Target, a CASTOR ACT domain-containing protein: MNPEDLLINAKAYLWKESFAIIKSDKIPNSAFCVIKDKDETTVIIDQNRLKDIPIKESEKNWKIITLDIIFPMDTIGILSKISGCLAEKGIPIMAISAYSRDHFLIRKNDTRRAVRALELIGITVS

Starting nanobody, numbered sequentially along the chain: DVQLVESGGGLVNPGGSLRLSCAASGRTISDYSMGWFRQAPGKEREFVVAIDNDGDTKDAVSLEGRFTISRDNAKNTVYLQINSLRPEDTAVYYCASPNRPYYDTSGEESDYDYWGQGTLVTVSS

Co-folded model of the target and the binder:
């Protein structure tokens, strides 16, 4: 099944919270996502939960849209289709592929345009 | 049913101040962006100010900061404080909300789905 067929009738949801992307050596239990690479630790967390976290750098006002479809690990082209759709609208994203679901970070002021773009390709965003 | 009801309009002198209220029912406004618009006689409706669920605001630059939005979530009510009133502020003032929560502020009339009936503010000349 090609990715366009999987996305028709797909469901996504917009998280209530606004998120910060931070550089920090501490990993809080409430983090949405932690990426520890060779050079730094990146933490994505509800921006209202930054108290007592030592922050080296931060970027606030991100929103998360979660594609609420569990894809087999060998599914091809879902990320490419979504990122391409949003790129055509000039919407920068950060994409995170988790075990079961994909998540897309978008700037808060792009939220309306992102939701509309996803709906145009058949995704229902709640 | 979502309803927005504006109040607090009336006749005021130039240089005065006025606070408008927008009481919401059928919806808990704390999750939603809320906006104020106005329509002067013979003109198109124009954006005044908006607030989102994070408490961030956006205002029309041409209004020089004389208009302040605030929200009381416990009363499910949005307010518009108008200071230094001028005759050109004479208009019907409308409260508005989109049909989806968690959106940012917007100055675009088409981004709002629910509208009140409006309250008239008249500034004497």

All structures and effects on binding here were computational predictions, not measurements.

## Mutant 1

The binder received S33D, R100S and D104N, and a large loss of binding was predicted. In CDR3, R100 had rested on target V115 and hydrogen-bonded to the V125 backbone, while D104 had contacted target K108 and R112. S33 in CDR1 had only grazed target R112. The mutant could not be placed reliably, so the lost reach of R100 was only one possible cause.

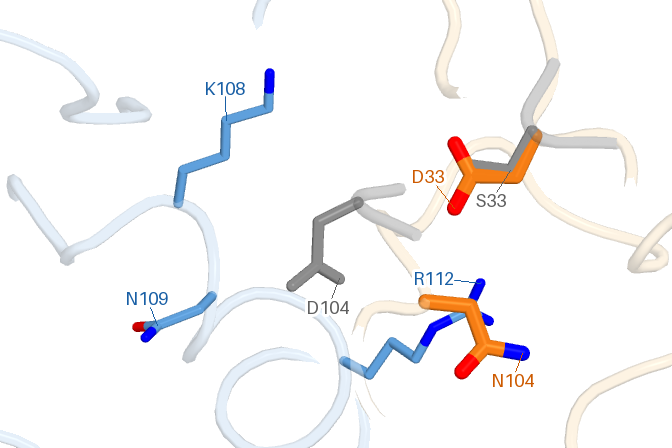
D104N and S33D overlaid on the parent's pose near target K108, N109 and R112, with old side chains gray, new ones orange and target residues blue. These views use one predicted model apiece and draw its polar contacts as dashes; some don't hold up in repeat predictions, and the text doesn't count them.

## Mutant 2

With R100K, Y102E and Y103R, modelled binding appeared greatly diminished. Binder Y102 had lain against target L14, W15 and K16, and Y103 against target L14, T111 and R112. No dependable complex emerged. Charged side chains probably suited this partly nonpolar patch poorly, and the new arginine may have been repelled by target R112.

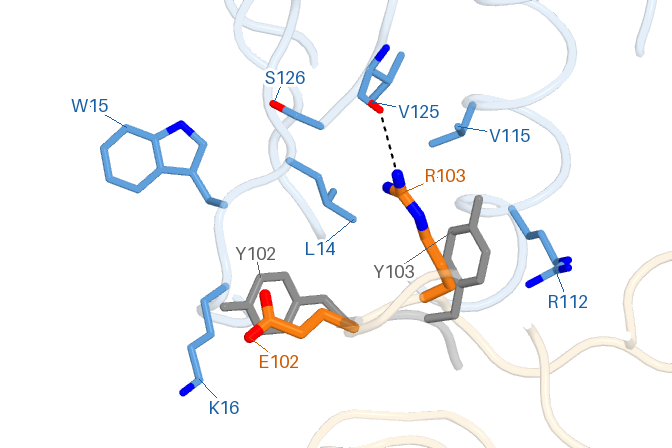
Y102E and Y103R beside target L14, W15, K16 and R112.

## Mutant 3

The bottom line on D56K, R100V and D111Q was much poorer predicted binding. D56 in CDR2 had formed a salt bridge with target K108, and D111 in CDR3 with target R116. The mutant's position was uncertain, but reversing one charge and erasing the other plausibly spoiled the match to this basic surface. Valine also lacked the hydrogen-bonding side chain of binder R100.

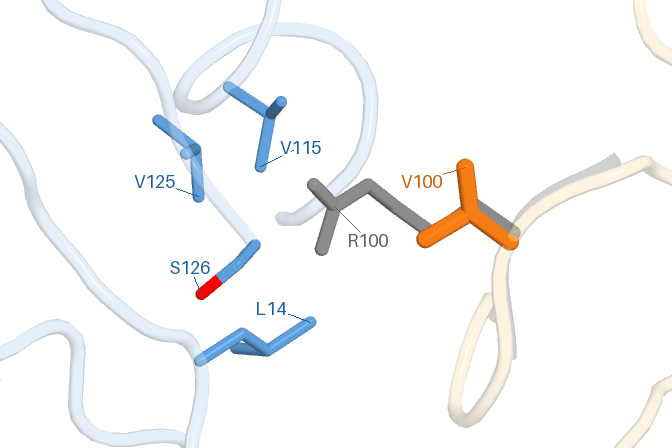
R100V overlaid on the parent's pose, near target L14, V115 and V125.

## Mutant 4

For the P98D, Y103M and T105P mutant, binding was predicted to improve. All three sat in CDR3. Where proline had only brushed target R112, D98 formed a salt bridge. M103 kept the tyrosine's contacts with target T111 and R112 and traded L14 for V115, a reasonable partner for a flexible, nonpolar side chain. P105 made only a glancing contact, though it may have stiffened the loop.

Binder D104 gained a hydrogen bond to the backbone of target R112, and binder S106 settled against the same arginine. The gains apparently outweighed the losses, which included binder D31's salt bridge to target K16. No substitution could be credited alone, and the trio entered the parent sequence.

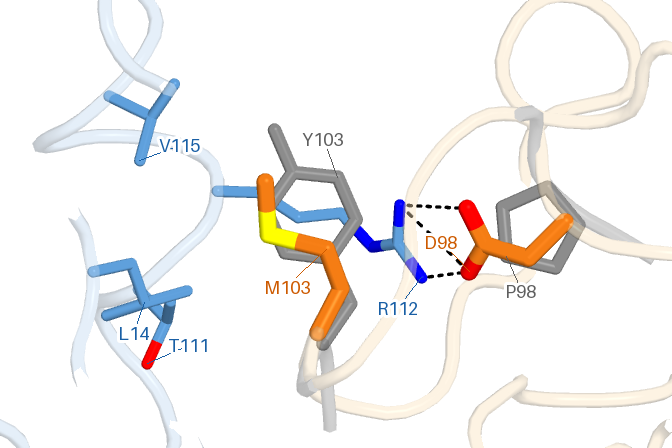
Y103M and P98D with target L14, T111, R112 and V115.

## Mutant 5

The S33K, Y102R and D104Q mutant was computed to bind far more weakly than the parent sequence. Binder D104 had held target R112 through hydrogen bonds and a salt bridge, and neutral glutamine could not supply the charge. The other substitutions put positive charges at positions that had faced target R112 and K16. Repulsion seemed likely, although there was no trustworthy pose to confirm it.

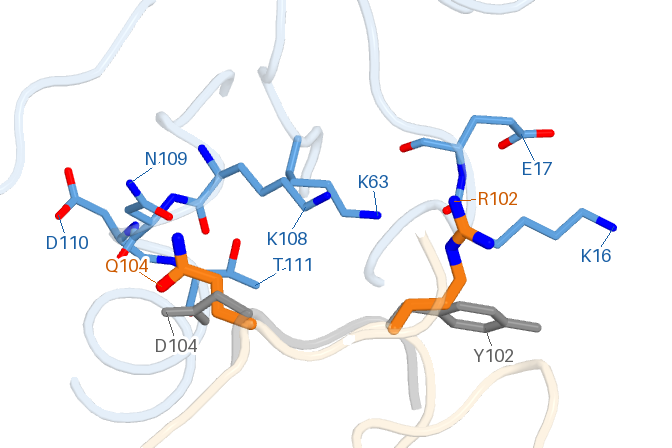
D104Q and Y102R overlaid on the parent's pose, near target K16, K108 and N109.

## Mutant 6

P101V, Y102P and S106Y were introduced into CDR3, and severe impairment followed in the prediction. Binder Y102 had leaned on target K16 and S106 on target R112, while P101 had hardly touched target L14. The binder found no convincing placement. Moving the proline may have reshaped the loop, and tyrosine may have been too large for the serine's spot.

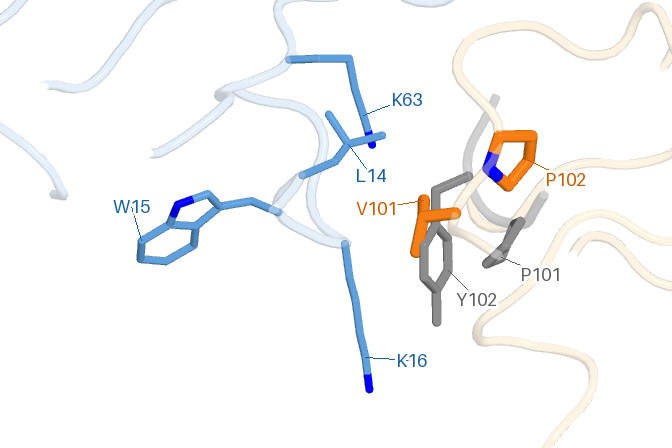
Y102P and P101V near target L14, W15 and K16.

## Mutant 7

In the presence of D56Y, D98E and Y102H, predicted binding appeared diminished. Binder E98 still paired with target R112, and H102 still met target K16. Y56 lay against target N61 and K108 but gave up the salt bridge to the latter. That was the most visible loss, though the longer acid or smaller ring could also have mattered.

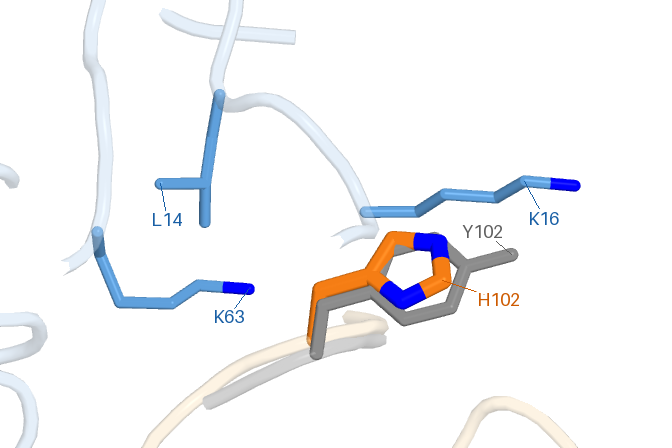
Y102H with target L14, K16 and K63.

## Mutant 8

The verdict on D56N and D104E was improved predicted binding. Binder N56 exchanged the salt bridge with target K108 for a hydrogen bond to target N61, while binder N53 picked up a hydrogen bond to that lysine. A charge at position 56 therefore seemed dispensable. The longer E104 kept its interactions with target R112 and also reached target K108 and T111. Both substitutions were carried forward.

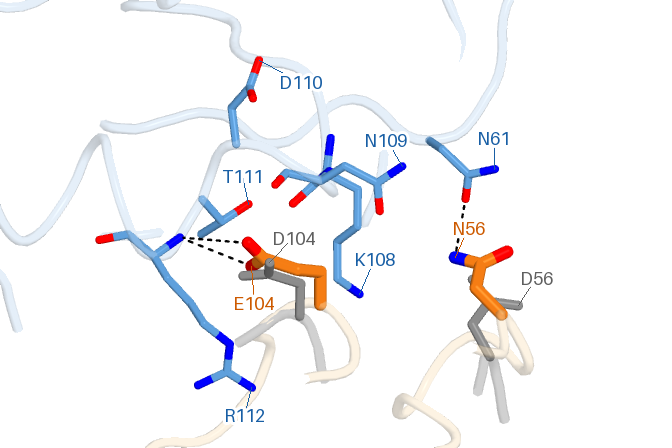
D104E and D56N with target N61, K108, T111 and R112.

## Mutant 9

For D98E, M103Y and E104Y, binding was expected to deteriorate sharply. Binder Y104 kept its main-chain hydrogen bond to target R112 but lost the salt bridge and the other hydrogen bond to that residue's backbone. Binder S106 also lost touch with the arginine, although E98 stayed paired with it. Y103 shifted from target V115 to L14. Adjacent bulky rings may have fitted poorly against the target helix.

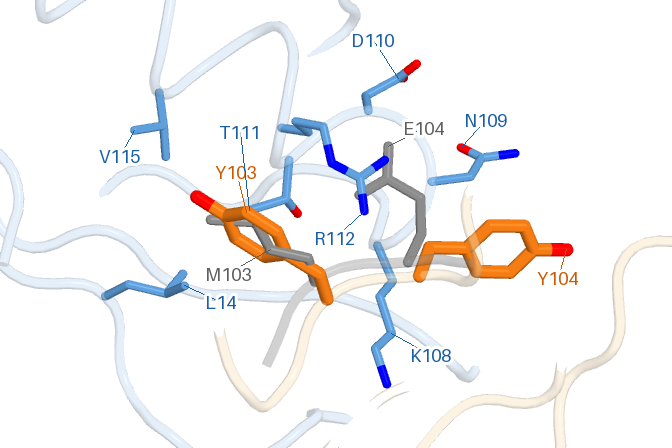
E104Y and M103Y among target L14, K108, R112 and V115.

## Mutant 10

Next came E104D, G107S and E108D, whose computed binding was stronger than that of the parent sequence. Binder D104 retained the hydrogen bonds to target R112 but lost the salt bridge and its packing on target T111 and R112. Binder positions 107 and 108 made no steady contact before or after, and binder D52 newly nestled against target K108. These contacts did not readily explain the gain. All three substitutions joined the parent sequence.

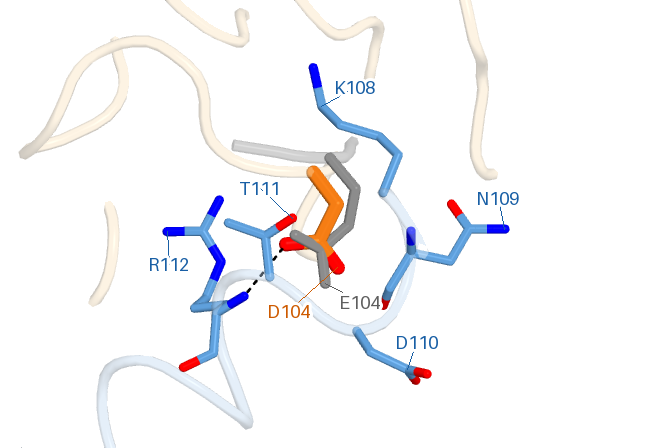
E104D beside target K108, N109, T111 and R112.

## Mutant 11

The binder was changed by N53K, P101V and D111S, and predicted binding fell steeply. Binder D111 had bridged target R112 and R116, a job that short, neutral serine was ill suited to. N53K put a positive charge where asparagine had hydrogen-bonded to target K108. Either could have hurt, as could losing the loop's proline, but the pose was too uncertain to say.

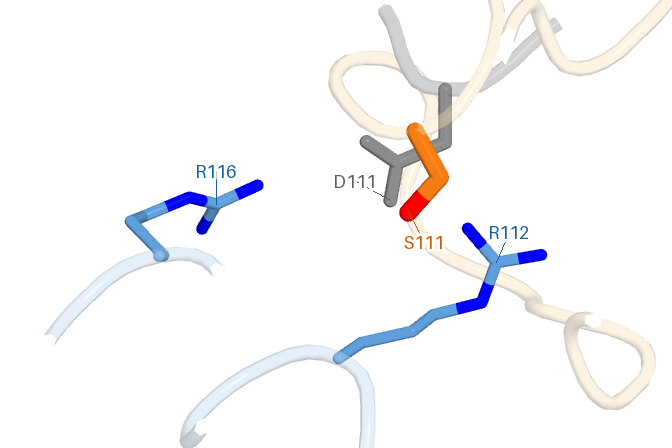
D111S with target R112 and R116.

## Mutant 12

With D52W, Y102Q and D111L, binding appeared much reduced in the model, which gave no reliable complex. Hydrophobic residues replaced binder D52, a partner of target K108, and D111, a partner of target R112 and R116. This probably left those charges poorly compensated. Glutamine also removed the ring that had rested on target K16.

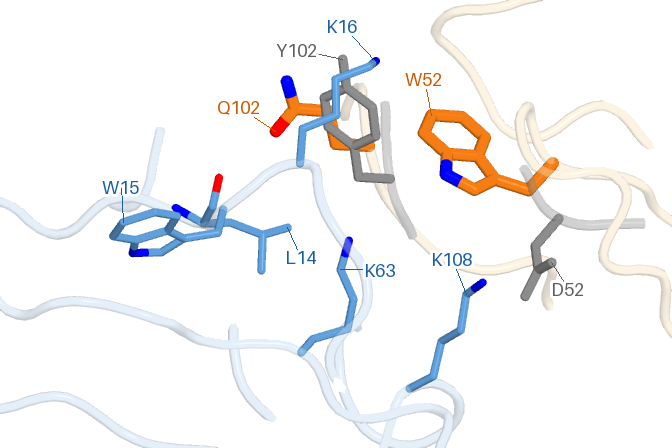
Y102Q and D52W near target K16, K63 and K108.

## Mutant 13

The upshot of D98A, M103Y and P105T was poorer predicted binding. Binder A98 only skimmed target R112, and binder D52 lost its salt bridge to target K108. Y103 touched the same residues as methionine had, and T105 stayed peripheral. New backbone hydrogen bonds from binder Y102 to target K63 and K108 apparently did not make up for the missing ion pairs.

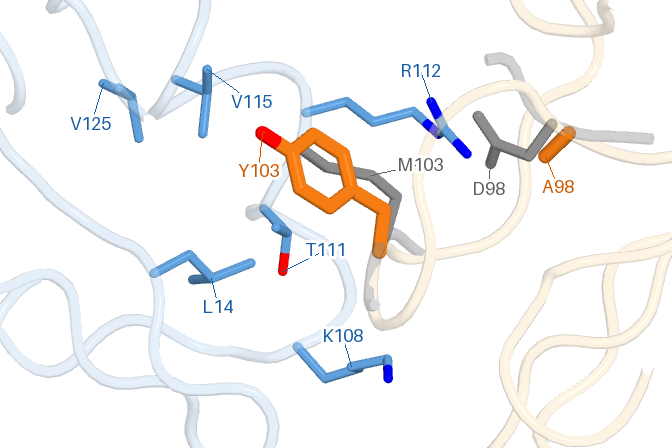
M103Y and D98A with target L14, T111, R112 and V115.

## Mutant 14

For the N56D, D98E and M103Y mutant, modelled binding deteriorated greatly. Binder D56 lost the hydrogen bond to target N61 without regaining a salt bridge, and binder D52 no longer packed against target K108. E98 and Y103 kept their predecessors' partners. Such modest contact changes did not account for the size of the drop.

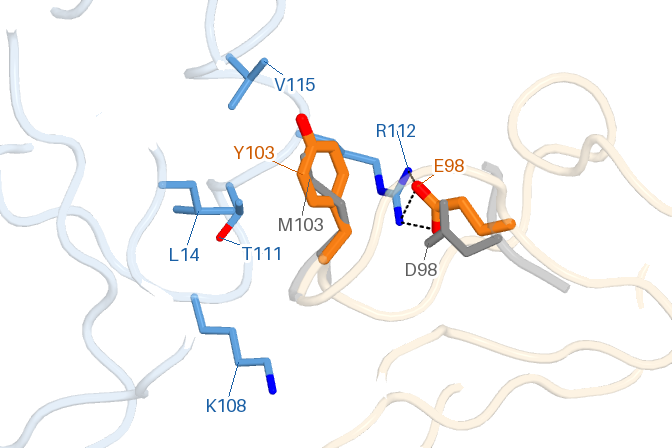
M103Y and D98E beside target L14, T111, R112 and V115.

## Mutant 15

Here the substitutions were D52T, D98Q and D104E, and expected binding was far weaker than that of the parent sequence. No credible pose was found. Glutamate at binder position 104 had been tolerated earlier, so suspicion fell on neutralizing D52 and D98, the salt-bridge partners of target K108 and R112.

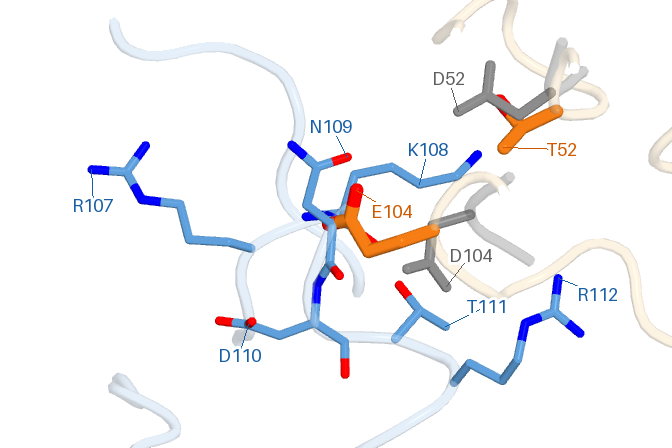
D104E and D52T overlaid on the parent's pose, near target K108, N109 and R112.

## Mutant 16

The binder took N53Y, R100P and P101R, and the prediction was a large impairment. Binder P100 touched target V115, V125 and S126 but lacked arginine's salt bridge to target E119 and hydrogen bond to the V125 backbone. R101 made little contact. Binder Y53 left target K108 for K16 and K63, while binder D52 lost target K108 and D54 lost target S18. The new contacts seemed a poor exchange for this polar network.

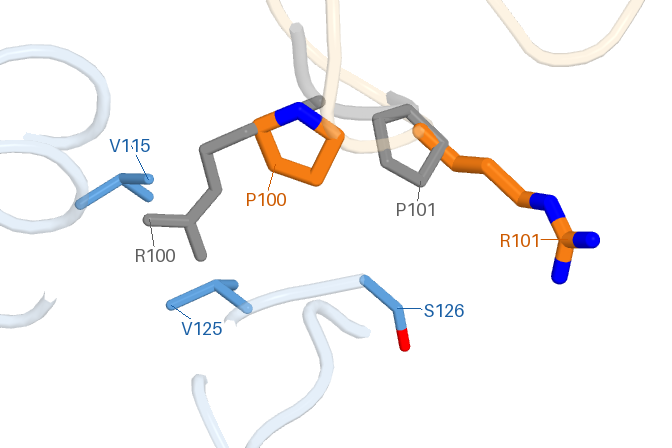
R100P and P101R near target V115, V125 and S126, with the old binder overlaid on the new pose.

## The final design and the target's preferences

Mutant 10 was the best overall. It differed from the start by D56N, P98D, Y103M, T105P, G107S and E108D, and was predicted to bind far better, with a confidently modelled interface.

Final sequence: DVQLVESGGGLVNPGGSLRLSCAASGRTISDYSMGWFRQAPGKEREFVVAIDNDGNTKDAVSLEGRFTISRDNAKNTVYLQINSLRPEDTAVYYCASDNRPYMDPSSDESDYDYWGQGTLVTVSS

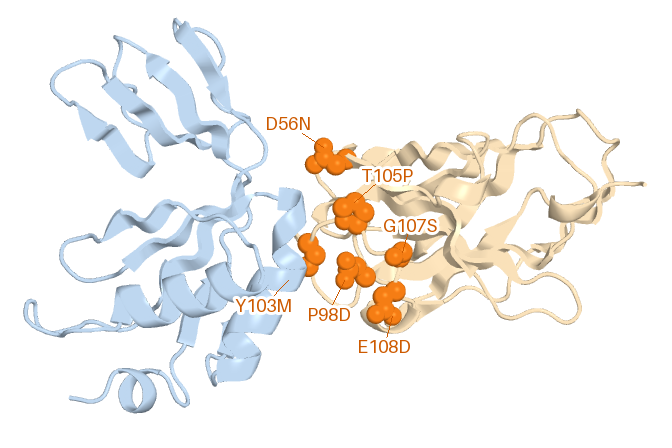
The final complex, with the target pale blue, the binder pale orange and side chains that differ from the start as orange spheres.

The predictions favored acidic binder residues facing the target's basic ones: D52 and D54 at target K108, D98 at target R112, and D111 at target R112 and R116. Position 104 accepted either aspartate or glutamate, each hydrogen-bonding to the target backbone at R112. Asparagines at binder positions 53 and 56 supplied hydrogen bonds to target K108 and N61.

Alongside this network, the best design placed M103 on the patch around target L14 and V115, Y102 against target K16, and R100 at target E119 and the V125 backbone.

The predictions disfavored removing the binder's acids at 52, 98, 104 or 111, adding positive charge near the target's lysines and arginines, and replacing R100 or Y102. Mutants with glutamate at 98 or a restored tyrosine at 103 also always ranked lower, even when those residues kept their contacts. Because substitutions came in groups, each of these preferences remained an inference.